The starting design is a 113-residue nanobody set against a largely helical face of a phage tail assembly chaperone from Fructilactobacillus. Every structure and every effect on binding described here comes from computational prediction, and none is measured.

Target sequence: MATLKLNLQNIGLKNTISLKKTVENRKKFSKLALKMNDVQIESTQEQLKELDDDTDVKIAELREKLAKTDSLVESVKLKKEIKRMNLQRELNELEKTPEDAKKAESLIDEMNQGLIDALGLSDEQADEFNSYAPSTFEIAQAVSYINSRFAGMSDADFKTATKEQSGAPQDPKAS

Starting nanobody: QVQLQESGGGLVQPGGSLRLSCAASGTTISIRVMGWYRQAPGKERELVASISLNFFPLYAESVEGRFTISRDNVKNTLYLQMNSLKPEDTAMYYCRDFNGDSWGQGTQVTVSS

The predicted pose of the binder on its target:
């Protein structure tokens, strides 16, 4: 059974990782890549939801009313309303942040464990990986590289395409 | 049967731009590693850019910052946007489906004054 030798120093793995070129292994990394896309979809959907929030528009309207009123009583009422809306937005963010942090941590842990499992890392290699603590950017680079290698890209292809992403450990057959 | 058809090549002045297209049939490119290769006369075929199932593309050093690979999963089409073209970019450009080991017939790009 043919093997791939993978340089994954960009995610903290000091030694070349060898994986069998099997459909099962290829599917593991395909599934991981798709899961990373799901994370990006969720983040994008949250940004769209934030754009639908019209709190800033409502505050701007109240400030325009405040600038135009001559009534001292109405002025105090408008200032209180603006303050209430700002405080409510702040409270919502404070209550939301612990849930968002917990969700983000869980997703990062799942991606990291999925990669550890798919690479078949030893306990020592998993310790190297976890101590390095690769960023989501570095993990995305590694997953793209691995998927491309399983799809038939050679190390010669990566010598040209990924020079700054990989000082790929030399695998002489990888050309 | 997988079929890949490139288009969009041509003659362009240095500094110009071209957009290559690769229409795929018989496969779904959103679940495959796809790429662009090029071959200049007398030279070996070389990888230019690739894109896998995630959205993280890989580029040859010689084209990074100038070329952009992308895909339209609805049209099942792979693209290569080529900006700031140089005479050394002159080559036949090929679309490849890596998983199926399939190649298009190529489209010529010529960069000269």
């Amino acid at each position: 059974m043919a093997t791939l030798k993978l340089n994954l120093q960009n995610i903290g793995l000091k030694n070349t990782i060898s994986l069998k070129k099997t459909v099962e292994n290829r599917k593991k990394f395909s599934k991981l890549a798709l899961k990373m896309n799901d994370v990006q979809i969720e983040s994008t959907q949250e940004q769209l939801k934030e754009l639908d929030d019209d709190t800033d528009v409502k505050i701007a309207e109240l400030r325009e009313k405040l600038a135009k009123t001559d009534s001292l009583v109405e002025s105090v009422k408008l200032k209180k309303e603006i303050k209430r809306m700002n405080l409510q937005r702040e409270l919502n963010e404070l209550e939301k942040t612990p849930e968002d942090a917990k969700k983000a941590e869980s997703l990062i842990d799942e991606m990291n464990q999925g990669l550890i499992d798919a690479l078949g890392l030893s306990d020592e290699q998993a310790d190297e990986f976890n101590s390095y603590a690769p960023s989501t950017f570095e993990i995305a680079q590694a997953v793209s590289y691995i998927n491309s290698r399983f799809a038939g890209m050679s190390d010669a292809d990566f010598k040209t395409a990924t020079k700054e992403q990989s000082g790929a450990p030399q695998d002489p057959k990888a050309s | 049967q997988v079929q890949l058809q490139e288009s969009g090549g041509g003659l362009v002045q240095p500094g110009g731009s071209l957009r290559l297209s690769c229409a795929a049939s018989g496969t779904t490119i959103s679940i495959r590693v796809m790429g662009w290769y090029r071959q200049a006369p007398g030279k070996e075929r070389e990888l230019v850019a690739s894109i896998s199932l995630n959205f993280f593309p890989l580029y040859a050093e010689s084209v990074e910052g100038r070329f952009t690979i992308s895909r339209d999963n609805v049209k099942n089409t792979l693209y290569l946007q080529m900006n700031s073209l140089k005479p050394e970019d002159t080559a036949m450009y090929y679309c490849r489906d890596f998983n199926g080991d399939s190649w298009g017939q190529g489209t010529q790009v010529t960069v000269s004054s």

Residues are numbered sequentially along each chain, not by an antibody scheme. The binder leans mostly on CDR2. Its L53 lies against target S30 and L34 and makes a backbone hydrogen bond to N37, while its F56 covers target F137, A140, Q141 and S144. Target S144 also hydrogen-bonds with binder S52 and the backbone of F56. Nearby, binder V33 of CDR1 and F98 of CDR3 meet at target A151. From the framework, L47 rests on target M153, D157 and A161, and Y37 hydrogen-bonds to target D157. Each step is compared with the reference, the best design so far, which at first is this one.

Step 1 introduces N54H+L58P in CDR2, and predicted affinity decreases. In the reference, N54 sits against target A33 and S144 and hydrogen-bonds to the backbone of A140, while binder L58 touches target F158. The variant cannot be placed reliably, so its contacts are unknown. Histidine may not reproduce the small amide's hydrogen bond, and proline may distort the strand, but the two effects cannot be separated.

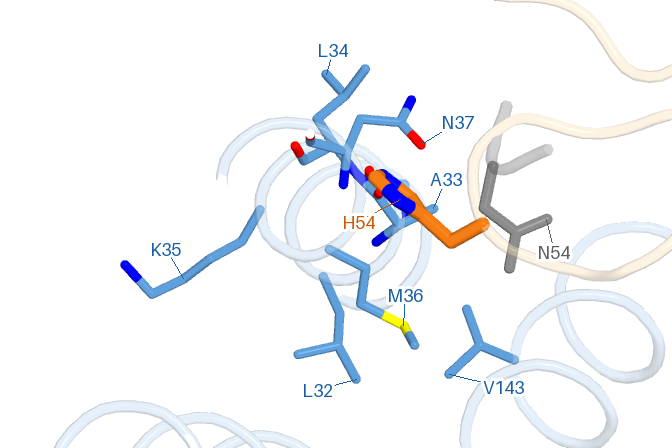
N54H overlaid on the reference pose near target A33, M36 and N37, with the old side chain in gray, the new one in orange and target residues in blue. Each close-up shows one of several predicted models, with close polar atoms joined by dashes; the text counts only contacts that most of the models share.

Step 2, S50G+S52T, also lowers predicted affinity. Both serines belong to CDR2: S50 only grazes target M153, whereas S52 hydrogen-bonds to target S144. No dependable pose emerges for the pair. Threonine keeps the hydroxyl but adds a methyl that could crowd the helix, and glycine could loosen the strand leading into the loop.

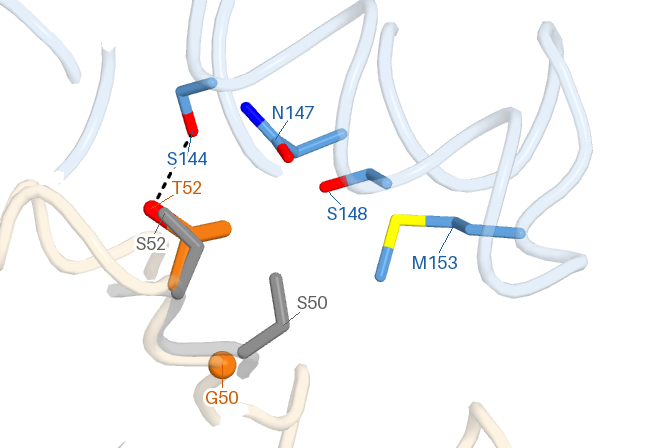
S52T and S50G beside target S144, N147, S148 and M153.

With P57T in step 3, predicted affinity goes down. This CDR2 proline makes only marginal contact with target Q165, and the variant's placement is uncertain, so contacts do not explain the result. The ring may help hold the backbone between binder F56 and L58, both of which engage the target.

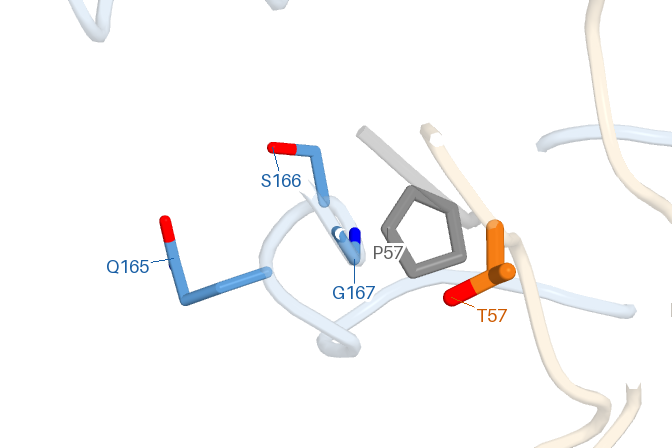
P57T with target Q165, S166 and G167.

Step 4 makes the CDR3 replacement F98L, and predicted affinity falls. The phenylalanine lies on target A151 and M153, a nonpolar patch where a helix gives way to a loop. Leucine is also hydrophobic, but its shorter, branched shape may cover the patch poorly. There is no trustworthy pose in which to check this.

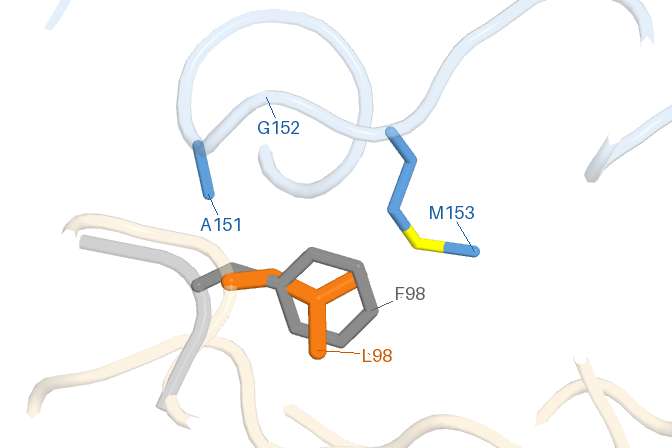
F98L superimposed on the reference pose, next to target A151, G152 and M153.

Step 5 combines S50F+F55S and gives a decrease in predicted affinity. The light touch of S50 on target M153 and the packing of F55 against target N37 have no reliable counterparts in the variant. A phenyl ring may be too large for position 50, although the loss of a ring at 55 could also contribute.

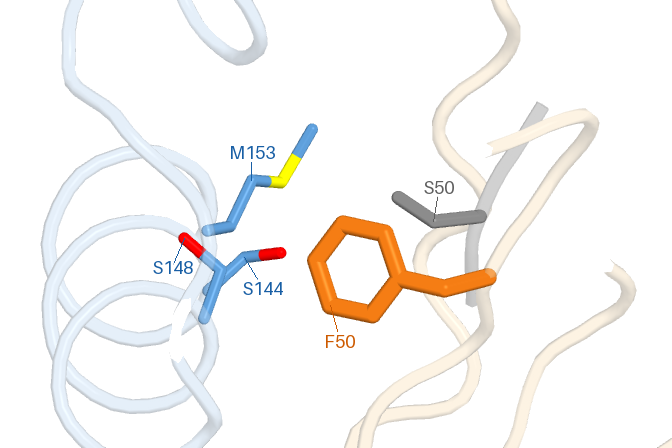
S50F among target S144, S148 and M153.

For S50I+P57L, step 6, predicted affinity is again lower. The original residues only brush target M153 and Q165, respectively, and the variant finds no well-defined position. Adding hydrophobic bulk at these light contacts brings no net benefit. Since replacing P57 alone is already unfavorable, the isoleucine need not be responsible.

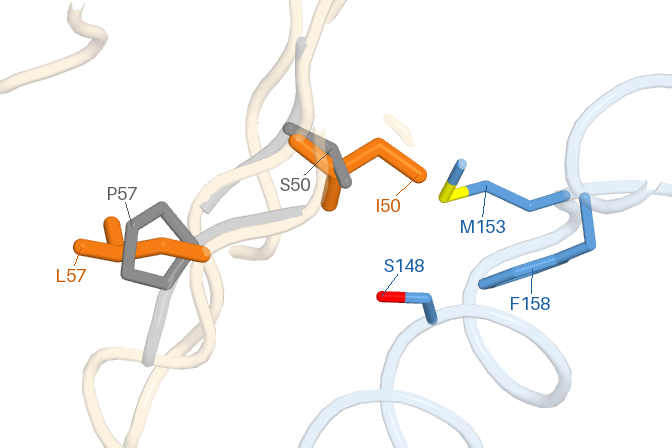
P57L and S50I mapped onto the reference pose, with target S148, M153 and F158.

Step 7 spans CDR1 and CDR3 with I31Y+F98Y, and predicted affinity drops. I31 has no consistent contact with the target, while F98 occupies the patch at target A151 and M153. Where the tyrosines sit is unresolved. A hydroxyl could be costly to bury on that nonpolar surface, or Y31 could disturb its own loop.

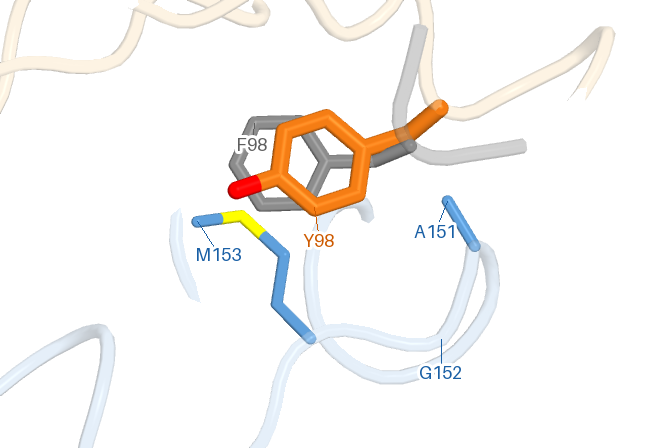
F98Y facing target A151, G152 and M153.

In step 8, Y59A reduces predicted affinity. Y59, at the end of CDR2, just skims target A161 and T162, and the alanine variant has no convincing pose. Such faint contacts explain little, so the ring may matter more for supporting the nanobody's own structure. The starting design remains the reference.

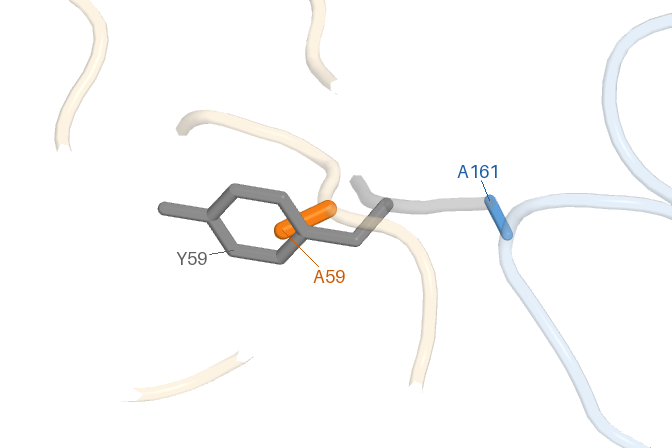
Y59A near target A161.

Step 9 brings in F55N+N99D, and predicted affinity increases greatly. In CDR3, N99 only grazes target R26 and A151, whereas D99 forms a salt bridge with R26. Aspartate is about the size of asparagine, so it supplies a complementary charge without needing more room. In CDR2, the packing of F55 on target N37 shrinks to a light touch from N55. The salt bridge is a plausible source of the gain, but neither replacement is tested alone. Both are carried forward in the new reference.

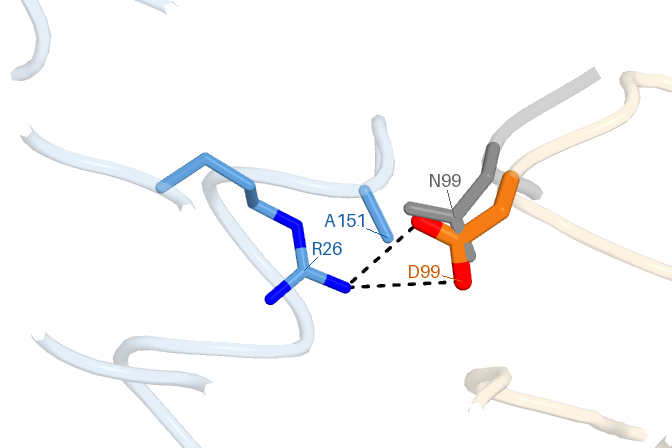
N99D with target R26 and A151.

Step 10 adds F98M, and predicted affinity rises further. M98 rests on target A151 and M153 just as phenylalanine does, and the contact changes appear elsewhere. Binder S50 gains a hydrogen bond to target S148, and binder L58 now lies against target S144 and Y145. The hydrogen bond from binder Y37 to target D157 is lost, as is a backbone bond between binder E61 and target T160. Flexible, unbranched methionine may let CDR2 settle against the helix while keeping the patch covered. Leucine may lack that adaptability, though step 4 tests it in a different background. This variant becomes the reference.

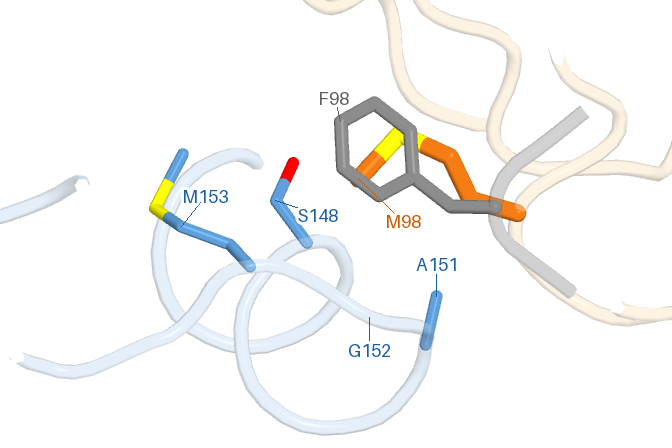
F98M alongside target S148, A151, G152 and M153.

Step 11 is D99W, and predicted affinity decreases sharply. Tryptophan cannot keep the salt bridge to target R26. An aromatic ring can in principle stack against arginine, but no credible pose appears here. The lost charge, the added bulk or both probably account for the drop.

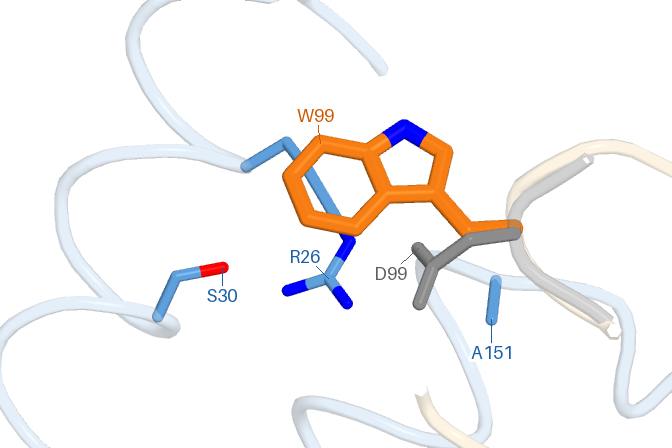
D99W placed on the reference pose near target R26, S30 and A151.

With V33I+F56L in step 12, there is a large fall in predicted affinity. In the reference, V33 fits against target N147, S148 and A151, and F56 spreads over target F137, A140, Q141 and S144. The new contacts cannot be assigned. Both replacements preserve hydrophobicity, which suggests that shape matters: isoleucine may overfill one site, or leucine may underfill the other.

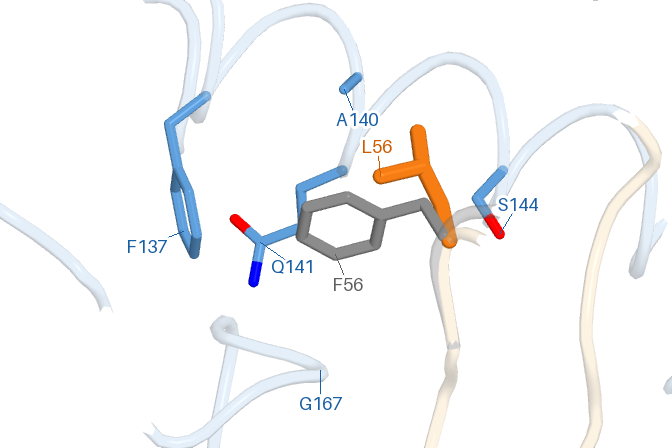
F56L laid over the reference pose, with target F137, A140, Q141 and S144.

Step 13, L58F+D99N, leaves predicted affinity far lower. Returning to asparagine removes the charge that pairs with target R26, while phenylalanine enlarges the side chain lying on target S144 and Y145. The binding arrangement becomes uncertain. The result fits an important role for the salt bridge, but crowding at position 58 could also explain it.

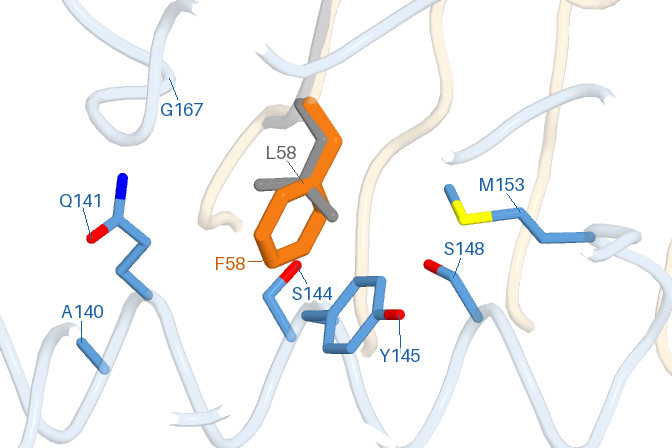
L58F overlaid on the reference pose beside target Q141, S144, Y145 and S148.

In step 14, D99P cuts predicted affinity steeply. Proline offers target R26 no charge and restricts the CDR3 backbone, and the variant has no reliable placement. Every tested departure from D99 gives up the negative charge and fares much worse, making the lost salt bridge the simplest shared explanation.

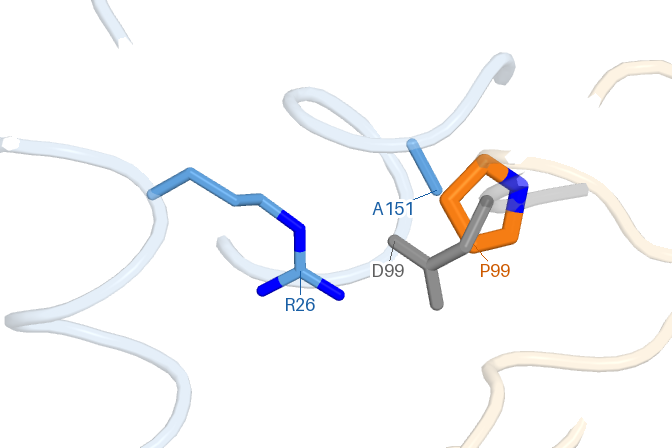
D99P set into the reference pose, with target R26 and A151.

Step 15 makes L53V, and predicted affinity decreases by a wide margin. L53 reaches from CDR2 to target S30 and L34, with its backbone hydrogen-bonded to target N37. Valine is shorter and branches closer to the backbone, so it may miss that helix or alter the turn. Without a dependable pose, this remains an inference.

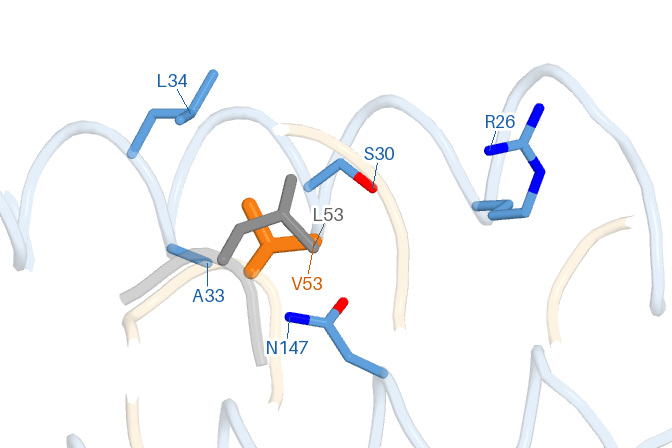
L53V near target S30, A33 and L34.

The best design is the reference from step 10, carrying F55N+F98M+N99D. Its predicted affinity is far above that of the start, and its interface is modelled with moderate confidence.

Final nanobody: QVQLQESGGGLVQPGGSLRLSCAASGTTISIRVMGWYRQAPGKERELVASISLNNFPLYAESVEGRFTISRDNVKNTLYLQMNSLKPEDTAMYYCRDMDGDSWGQGTQVTVSS

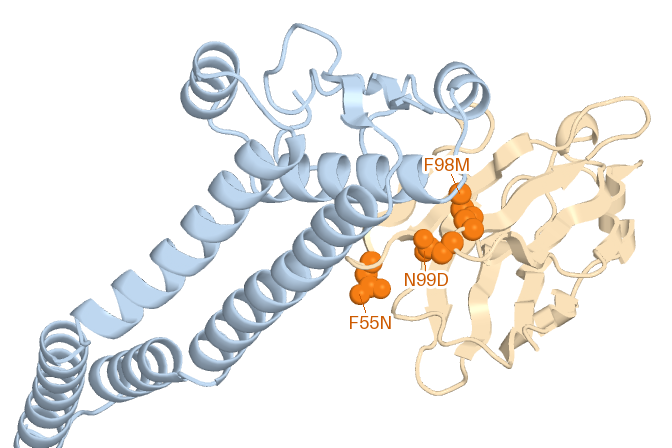
The whole final complex, with the target in pale blue, the binder in pale orange and the side chains of F55N, F98M and N99D as orange spheres.

For this target, the predictions favor closely fitted hydrophobic side chains together with a well-placed negative charge. In CDR3, that means aspartate at 99 opposite target R26 and flexible methionine at 98 on target A151 and M153. In CDR2, they favor leucine at 53 for target S30 and L34, phenylalanine at 56 along the target helix from F137 to S144, and leucine at 58 against target S144 and Y145. Binder V33 and L47 complete the nonpolar surface. Small polar residues stay at binder positions 50, 52 and 54, near target S148, S144 and A140, and position 55 does not need an aromatic ring. Several of these preferences rest only on paired replacements, and L47 is never varied. The predictions argue against removing the charge at 99, shortening L53, or treating hydrophobic residues as interchangeable. They also favor keeping binder P57 and Y59, however little those residues touch the target.